Biochemist: The target is a DUF3558 domain-containing protein from Nonomuraea.

Target sequence: MAAAIGMSACAGKAPEKVDTSPLSTAYAPPFICNYVPKAAVEQMTGVRDPLATGSLNPAVKDRPAIGACSIFQNSGDKPSILRITLDTAGSPGQINEQLQDGSKPLPPIVPDGVGYYVKDTNMETRVGSVLVRGKERLGIELVRGVKGRDNEADVVALMKLIAPKLIVGTGTPPPETKD

Starting minibinder sequence: MKDRKEAIKEILKIIEKAQKIAKKPRKEKPKEFAKVQKEREKVRKKYEVDEDEDVRGAMAVVGVFLEDNFNPSFEKDRKELLKFVKEFLKKELK

Structure prediction before any mutation:
Amino acid sequence: MAAAIGMSACAGKAPEKVDTSPLSTAYAPPFICNYVPKAAVEQMTGVRDPLATGSLNPAVKDRPAIGACSIFQNSGDKPSILRITLDTAGSPGQINEQLQDGSKPLPPIVPDGVGYYVKDTNMETRVGSVLVRGKERLGIELVRGVKGRDNEADVVALMKLIAPKLIVGTGTPPPETKD
Amino acid sequence: MKDRKEAIKEILKIIEKAQKIAKKPRKEKPKEFAKVQKEREKVRKKYEVDEDEDVRGAMAVVGVFLEDNFNPSFEKDRKELLKFVKEFLKKELK
């Protein structure tokens, strides 16, 4: 059929469907706030080249973990789409209270880590998650996800990607090199 | 960063304001937090806070706390989060 010959010219058809593929498991550059794979942020929020501000500082000897990464749309009023927080004000009791209040438990992600995730009842794509190991606490809040994606799965997957790099403090630090 | 001790004192003032706003009715919080967020941005620029790895991390945590769409599931942690950041910054004043 002559119409079939023009099908390859239609390869430039408009971007259309929501990408529903699972969040990529690749931990690869470029990174937002030095620790968050940009590709994962773009996939779970649907925002290309998002704006970001902040600093995520995992624990090192003699300094506790501290930081936050705020991620925004790059147009209009630049509304918030994703937040990541890191501190040492966490406790397992905090997690237990959330689970008793109906939040879902995180799967195992880091040794001795416990956590939760919860979907906001008032906003369709909003999901929060907290992971604690000892006092170290990593929070992820997807403020605006993509309709049609599994936003809870996205947040759990992002936690799996970044927690091993950010929750490092009271574990076994790398040995100091002596030159 | 410029005038590190003065910058830290200004950040502590911002945290005090945020703690007072957190006690207000929920309907009033977004506008009040937005005013303090503007103050935070002015301090961040004036003192070049982003040049200091430790202070910029604390300032980043304060920024998240001031966002008006903060997830209600984290409300209980706000007091503990701000208490942690205050203690961190007070140590940096030395």
């Amino acid at each position: 059929m002559a119409a079939a010959i023009g099908m390859s010219a239609c390869a430039g058809k408009a971007p259309e469907k929501v990408d529903t593929s699972p969040l990529s498991t690749a931990y690869a550059p470029p990174f937002i706030c030095n620790y968050v794979p940009k590709a994962a942020v773009e996939q779970m929020t649907g925002v290309r080249d998002p704006l970001a501000t902040g600093s995520l500082n995992p624990a090192v000897k003699d300094r506790p973990a501290i930081g936050a990464c705020s991620i925004f749309q790059n147009s209009g009023d630049k509304p918030s789409i994703l937040r990541i927080t890191l501190d040492t004000a966490g406790s397992p009791g905090q997690i237990n209270e959330q689970l008793q209040d109906g939040s879902k438990p995180l799967p195992p992600i880091v040794p001795d880590g416990v956590g939760y995730y919860v979907k906001d009842t008032n906003m369709e794509t909003r999901v929060g998650s907290v992971l604690v190991r000892g006092k170290e606490r990593l929070g992820i809040e997807l403020v605006r996800g993509v309709k049609g994606r599994d936003n809870e799965a996205d947040v759990v997957a992002l936690m799996k990607l970044i927690a091993p790099k950010l929750i490092v403090g009271t574990g076994t630090p790398p040995p100091e090199t002596k030159d | 960063m410029k005038d590190r001790k003065e910058a830290i004192k200004e950040i502590l003032k911002i945290i005090e304001k945020a703690q007072k706003i957190a006690k207000k009715p929920r309907k009033e919080k977004p506008k009040e937090f937005a005013k303090v967020q503007k103050e935070r941005e002015k301090v961040r620029k004036k003192y070049e806070v982003d040049e200091d790895e430790d202070v910029r991390g604390a300032m980043a945590v304060v920024g998240v706390f001031l966002e008006d769409n903060f997830n209600p599931s984290f409300e209980k942690d706000r007091k503990e989060l701000l208490k942690f950041v205050k203690e961190f910054l007070k140590k940096e004043l030395k």

Structural biologist: Every structure and binding outcome we discuss is a computational prediction, not a measurement.

Biochemist: What does N71F, in a binder loop, do?

Structural biologist: Predicted binding is improved over the start. The binder's Asn71 lies against target Glu141 and makes a backbone hydrogen bond to it. Phe71 keeps both interactions and spreads across the target's Val118, Asp120, Arg126, Val127 and Gly128. The ring probably helps by covering a patch that the small, polar amide leaves exposed. N71F is carried forward.

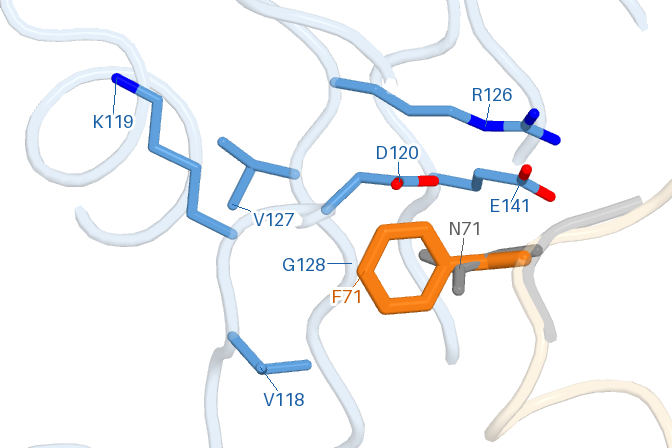
N71F, with the old side chain in gray, the new one in orange, and target residues including Val118, Arg126 and Glu141 in blue. Each close-up shows one of several predicted models, with close polar atoms joined by dashes; only those that persist from model to model count as bonds in the text.

Biochemist: And adding V61I/D77F, in helices 3 and 4?

Structural biologist: That gives a predicted gain. Binder Ile61 rests on target Gly67, as the valine does. At binder position 77, aspartate's hydrogen bond to target Gln94 and salt bridge with Arg137 give way to a ring lying against Val130, Arg137 and Gly139. Burying nonpolar surface may be worth more than those polar links, though the two mutations arrive together and neither can take the credit alone. Both join the best design so far.

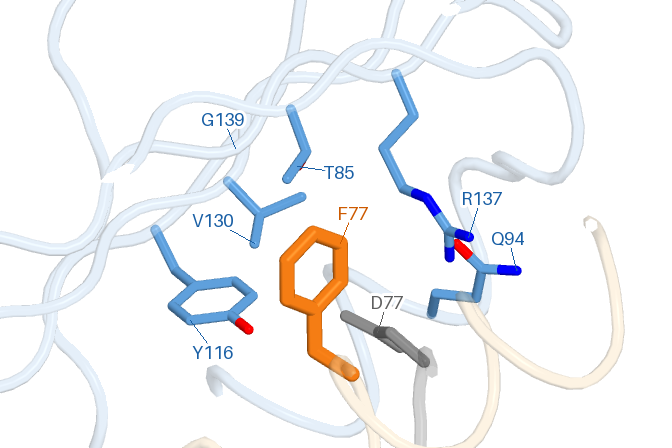
D77F beside target Gln94, Val130, Arg137 and Gly139.

Biochemist: What happens with F77L at that same position?

Structural biologist: Predicted binding is essentially unchanged. Leucine holds on to target Arg137 but loses the ring's contacts with Val130 and Gly139. Meanwhile, binder Asn69 gains a hydrogen bond to target Arg83, which may compensate. A smaller hydrophobic side chain seems adequate here, but the best design so far keeps Phe77.

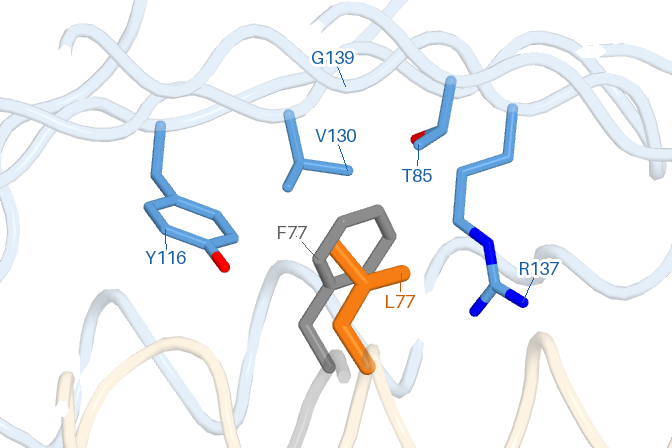
F77L with target Val130, Arg137 and Gly139.

Biochemist: How does N69L fare in the loop?

Structural biologist: It scores below the best design so far. Binder Asn69 leans on target Arg126, whereas leucine finds no lasting partner. With the target's Arg83 also nearby, this charged neighborhood probably suits a polar side chain better than a hydrocarbon. Asn69 stays.

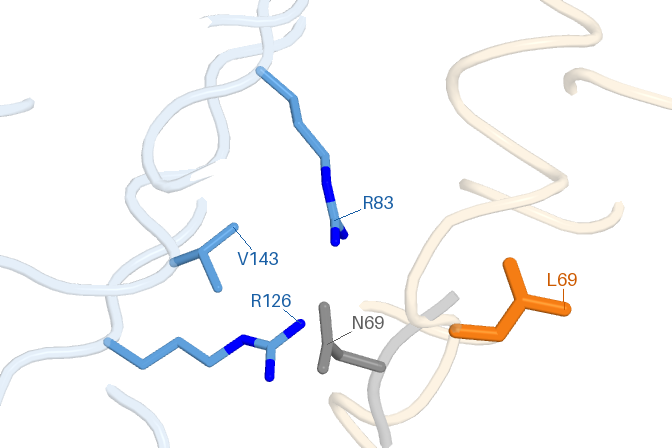
N69L near target Arg83, Arg126 and Val143.

Biochemist: What about two loop mutations together, E67D/F71E?

Structural biologist: The predicted loss is large. The shorter Asp67 keeps the salt bridge to target Arg83 but loses the hydrogen bonds to Ser70 and Ser80 and the contact with Phe72. Binder Glu71 gives up nearly all of the ring's packing and puts a negative charge beside target Asp120. Lost packing and repulsion are plausible causes, although the two mutations' shares can't be separated. Neither is kept.

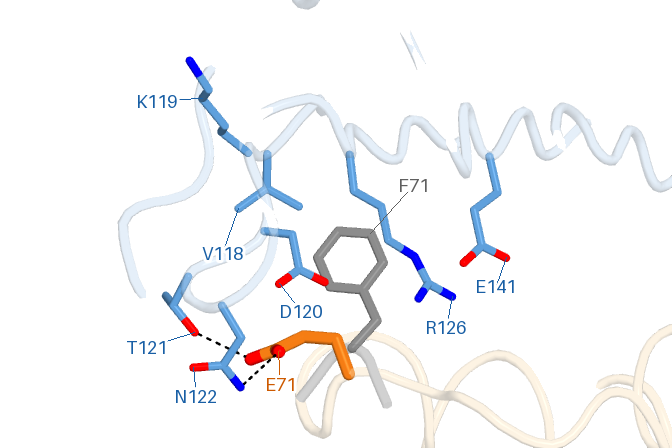
F71E among target Val118, Asp120, Arg126 and Glu141.

Biochemist: And E53H, in helix 3?

Structural biologist: It scores about level with the best design so far. Binder Glu53 makes a backbone hydrogen bond to target Asn57 and a salt bridge with Arg63, while histidine simply rests against both residues. Those polar links appear replaceable, perhaps because water competes for them. The mutation isn't carried forward.

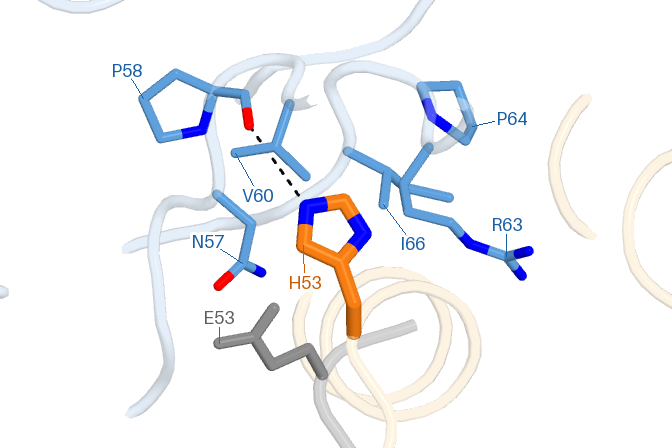
E53H next to target Asn57 and Arg63.

Biochemist: What does F74L do in helix 4?

Structural biologist: It leaves predicted binding about the same. Leucine retains the contacts with target Tyr116 and Glu141 but loses those with Gly128, Ser129 and Val130. The ring's extra reach apparently adds little as long as a hydrophobic side chain occupies the site. The binder retains Phe74.

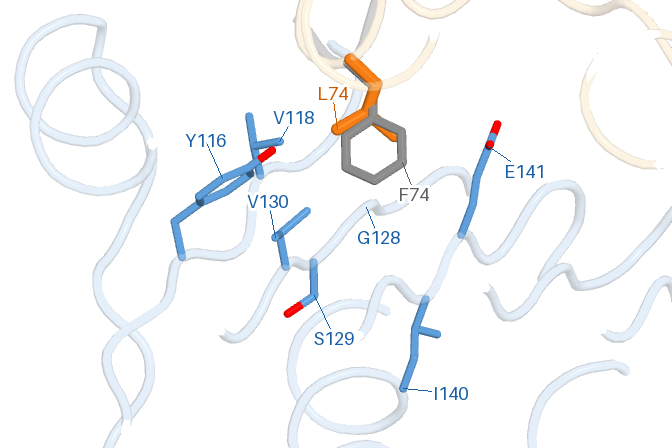
F74L with target Tyr116, Gly128, Ser129, Val130 and Glu141.

Biochemist: How does the design with G57N/K76H compare?

Structural biologist: Predicted binding is reduced. In binder helix 3, Gly57 only grazes the target, while asparagine hydrogen bonds to target Ser55 and Asn57 and presses on Ile66 and Gly67. However, the neighboring binder residues Asp54 and Arg56 lose packing. In helix 4, His76 gives up lysine's salt bridge with target Glu97. Either crowding at position 57 or the missing charge pair could be responsible, and both mutations are dropped.

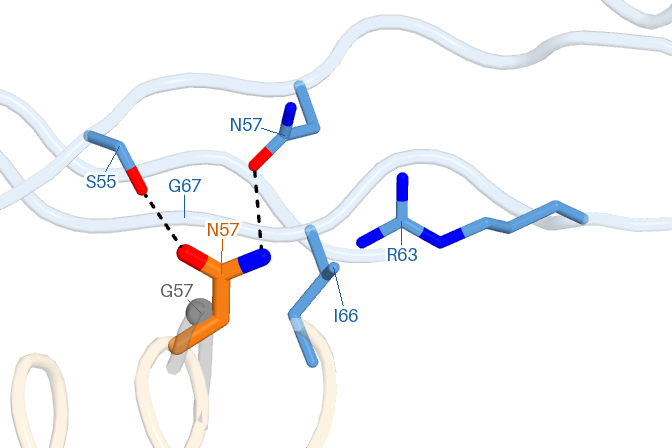
G57N beside target Ser55, Asn57, Ile66 and Gly67.

Biochemist: What comes of F71W/L81H?

Structural biologist: A predicted loss, which the contacts don't readily explain. Binder Trp71 covers much the same patch as phenylalanine and adds a hydrogen bond to target Asp120. In helix 4, His81 keeps leucine's contacts with target Thr85 and Asp87 and hydrogen bonds to the latter. Some polar links disappear elsewhere, including binder Glu53's salt bridge with target Arg63, so the new rings may shift the fit. Neither mutation is retained.

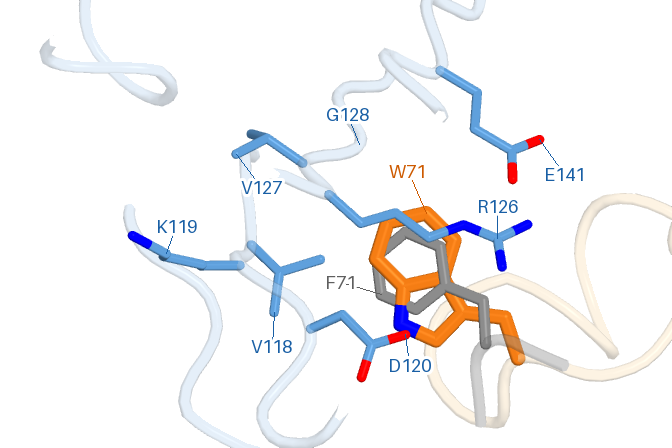
F71W among target Val118, Asp120, Arg126 and Glu141.

Biochemist: And F84D, farther along helix 4?

Structural biologist: That design scores far below the best so far. Binder Phe84 lies across the target's Ile66, Asp87, Thr88 and Ala89. Aspartate keeps only the packing against Ala89 and brings its negative charge close to Asp87. This mutation stands alone, so the position clearly matters to the prediction, probably through both lost packing and repulsion. Phe84 stays.

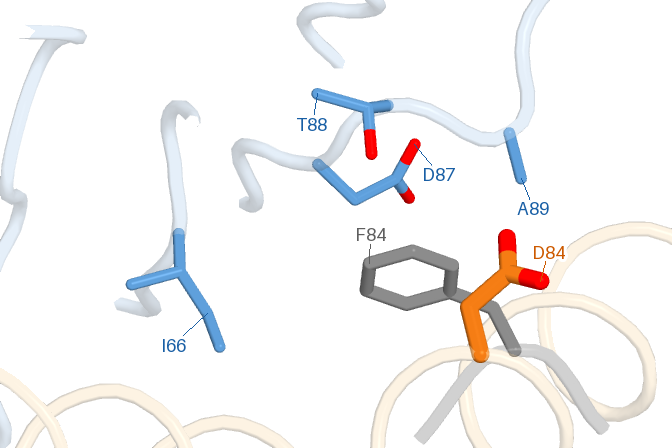
F84D with target Ile66, Asp87, Thr88 and Ala89.

Biochemist: What about K76Y/E80G in the same helix?

Structural biologist: The pair reduces predicted binding. Binder Lys76 forms a salt bridge with target Glu97, and binder Glu80 with target Arg137. Their replacements hardly reach the target, and glycine may also loosen the helix. Any of these effects could contribute, so I can't blame one mutation. Both are set aside.

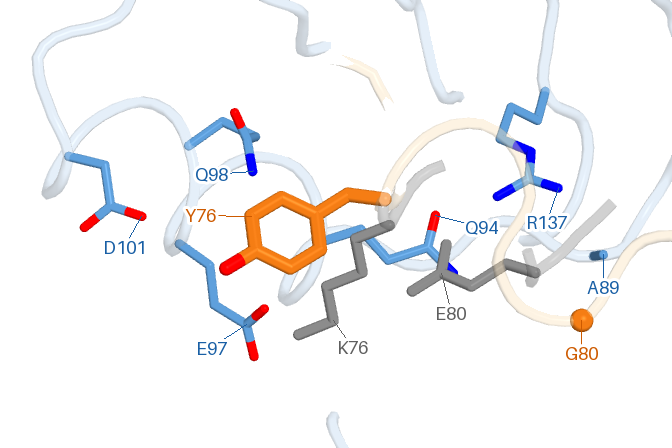
K76Y/E80G near target Ala89, Glu97 and Arg137.

Biochemist: How does R56G/F71P turn out?

Structural biologist: It scores below the best design so far. In helix 3, Gly56 loses arginine's hydrogen bond and packing with target Ser55. Binder Pro71 only brushes the target's Asp120, Arg126 and Glu141, leaving the phenylalanine's patch largely uncovered. Proline also restricts the backbone and could reshape the loop, though this pair doesn't isolate its effect. Neither goes forward.

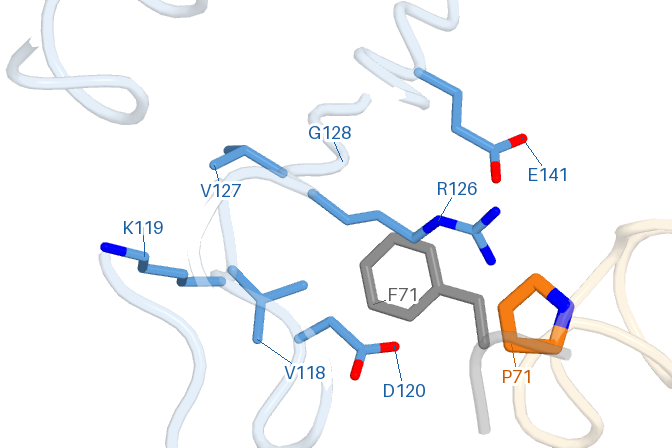
F71P beside target Asp120, Arg126 and Glu141.

Biochemist: What does L81A do in helix 4?

Structural biologist: Predicted binding is improved. Binder Leu81 sits against target Thr85 and Asp87, which alanine scarcely reaches. Yet the binder's Ile61 and Phe77 now both meet Thr85, and its Phe74 reaches target Ile140. My inference is that removing bulk over this polar spot lets the surrounding side chains settle closer. That would also fit the predicted loss in the design carrying the larger His81. L81A becomes part of the best design so far.

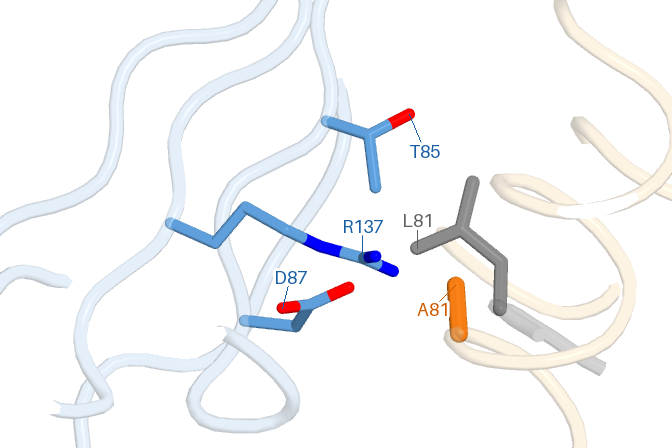
L81A with target Thr85, Asp87 and Arg137.

Biochemist: And A60D/E67L on that background?

Structural biologist: There is no clear predicted gain or loss. In helix 3, Asp60 keeps alanine's contact with target Ala68, adds Gly54 and hydrogen bonds to Ser55. In the loop, Leu67 still lies against target Phe72 and Arg83 but forfeits glutamate's salt bridge and hydrogen bonds. The effects may cancel, or both may be small. The binder keeps Ala60 and Glu67.

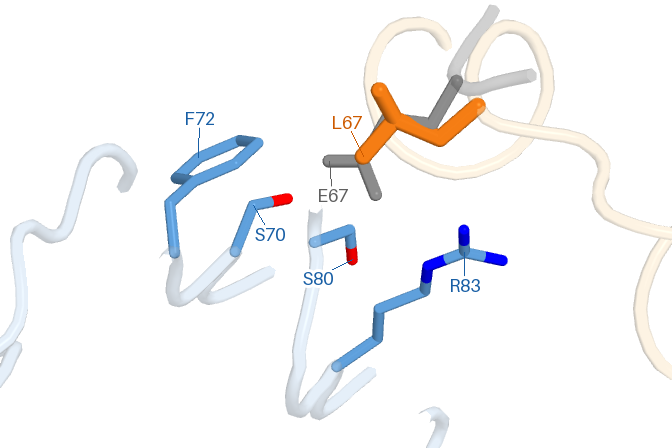
E67L near target Ser70, Phe72, Ser80 and Arg83.

Biochemist: What happens with E80S alone?

Structural biologist: Predicted binding is effectively unchanged. Binder Glu80 touches target Gln94 and forms a salt bridge with Arg137, while serine offers that arginine a hydrogen bond instead. A small polar group seems sufficient, so the charge looks dispensable. Glu80 remains in place.

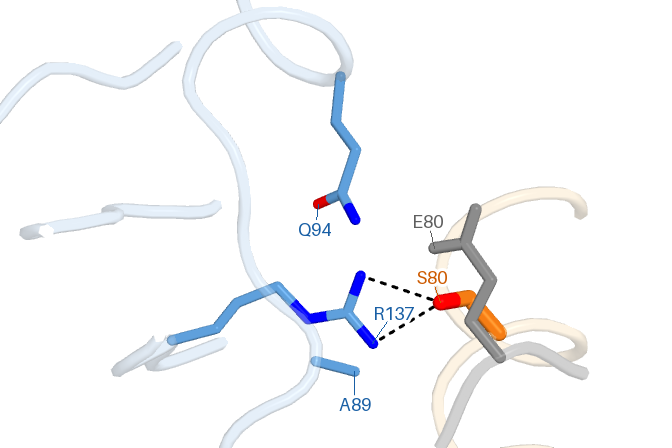
E80S with target Ala89, Gln94 and Arg137.

Biochemist: And the combination R56G/E80S?

Structural biologist: It scores roughly even with the best design so far and isn't kept. Binder Ser80 again hydrogen bonds to target Arg137, and Gly56 loses most of arginine's contact with target Ser55. Binder Arg56 therefore seems to contribute little. That points toward proline as the cause of the predicted loss with R56G/F71P, although the backgrounds differ.

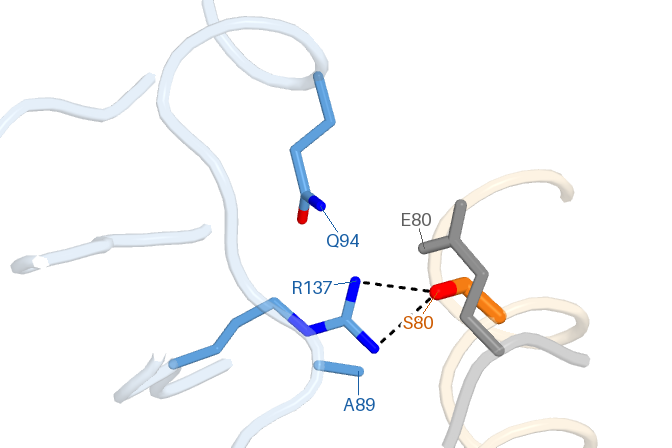
E80S, from the R56G/E80S design, beside target Ala89, Gln94 and Arg137.

Biochemist: How about D54S, in helix 3?

Structural biologist: Predicted binding holds about steady. Binder Asp54 forms a salt bridge with target Arg63, and serine keeps the contact without the charge pairing. As at binder position 53, an acidic partner for this arginine appears optional. Asp54 stays.

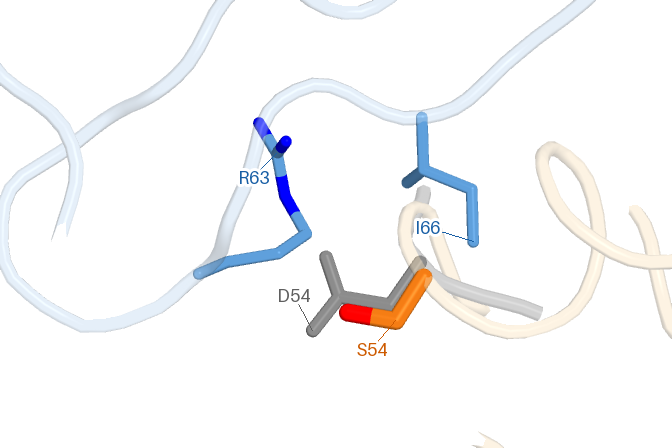
D54S next to target Arg63 and Ile66.

Biochemist: What does N69D do in the loop?

Structural biologist: It leaves predicted binding practically unchanged. Where binder Asn69 rests against target Arg126, aspartate forms salt bridges with both Arg83 and Arg126, but it also approaches the target's negative Glu141. Attraction and repulsion may offset each other. Together with N69L, this suggests the position prefers polarity without needing a charge. The mutation isn't adopted.

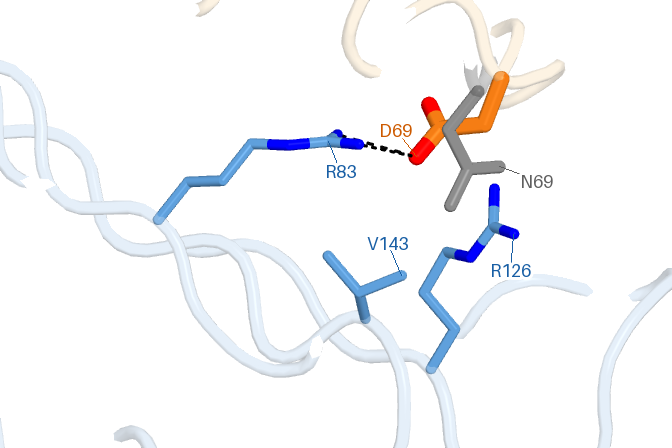
N69D near target Arg83, Arg126 and Val143.

Biochemist: Which design is best overall?

Structural biologist: The one carrying V61I/N71F/D77F/L81A. It scores far above the start, and its interface is predicted with confidence.

Its sequence is: MKDRKEAIKEILKIIEKAQKIAKKPRKEKPKEFAKVQKEREKVRKKYEVDEDEDVRGAMAIVGVFLEDNFFPSFEKFRKEALKFVKEFLKKELK

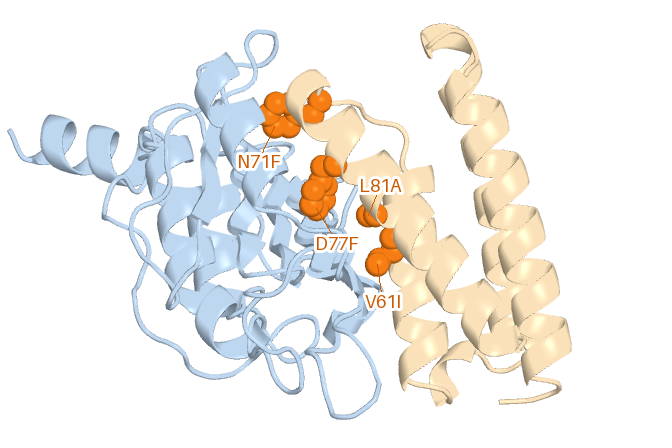
The whole final complex, with the target in pale blue, the binder in pale orange and the side chains that differ from the start as orange spheres.

Biochemist: So what does this target want from a binder?

Structural biologist: The predictions favor hydrophobic side chains laid across the target's strands and adjoining loops. The clearest cases are binder Phe71, over the target's Asp120, Arg126 to Gly128 and Glu141, and binder Phe84, over its Ile66 and Asp87 to Ala89. Binder positions 74 and 77 extend that surface, and each accepts leucine in place of phenylalanine. Ile61 and Phe77 are supported as a pair. Alongside these, the predictions favor a small residue at 81 and a polar one at 69.

The binder's salt bridges from positions 53, 54 and 80 appear individually replaceable. Lys76 is safer kept, since both designs that replace it show a predicted loss, though each has a second mutation. The changes to avoid are aspartate at 84, facing target Asp87, and leucine at 69. On the less direct evidence of paired mutations, the predictions also disfavor glutamate, proline or tryptophan at 71 and added bulk at 57. Both of the largest predicted losses involve trading a well-packed binder ring for an acid beside a target aspartate.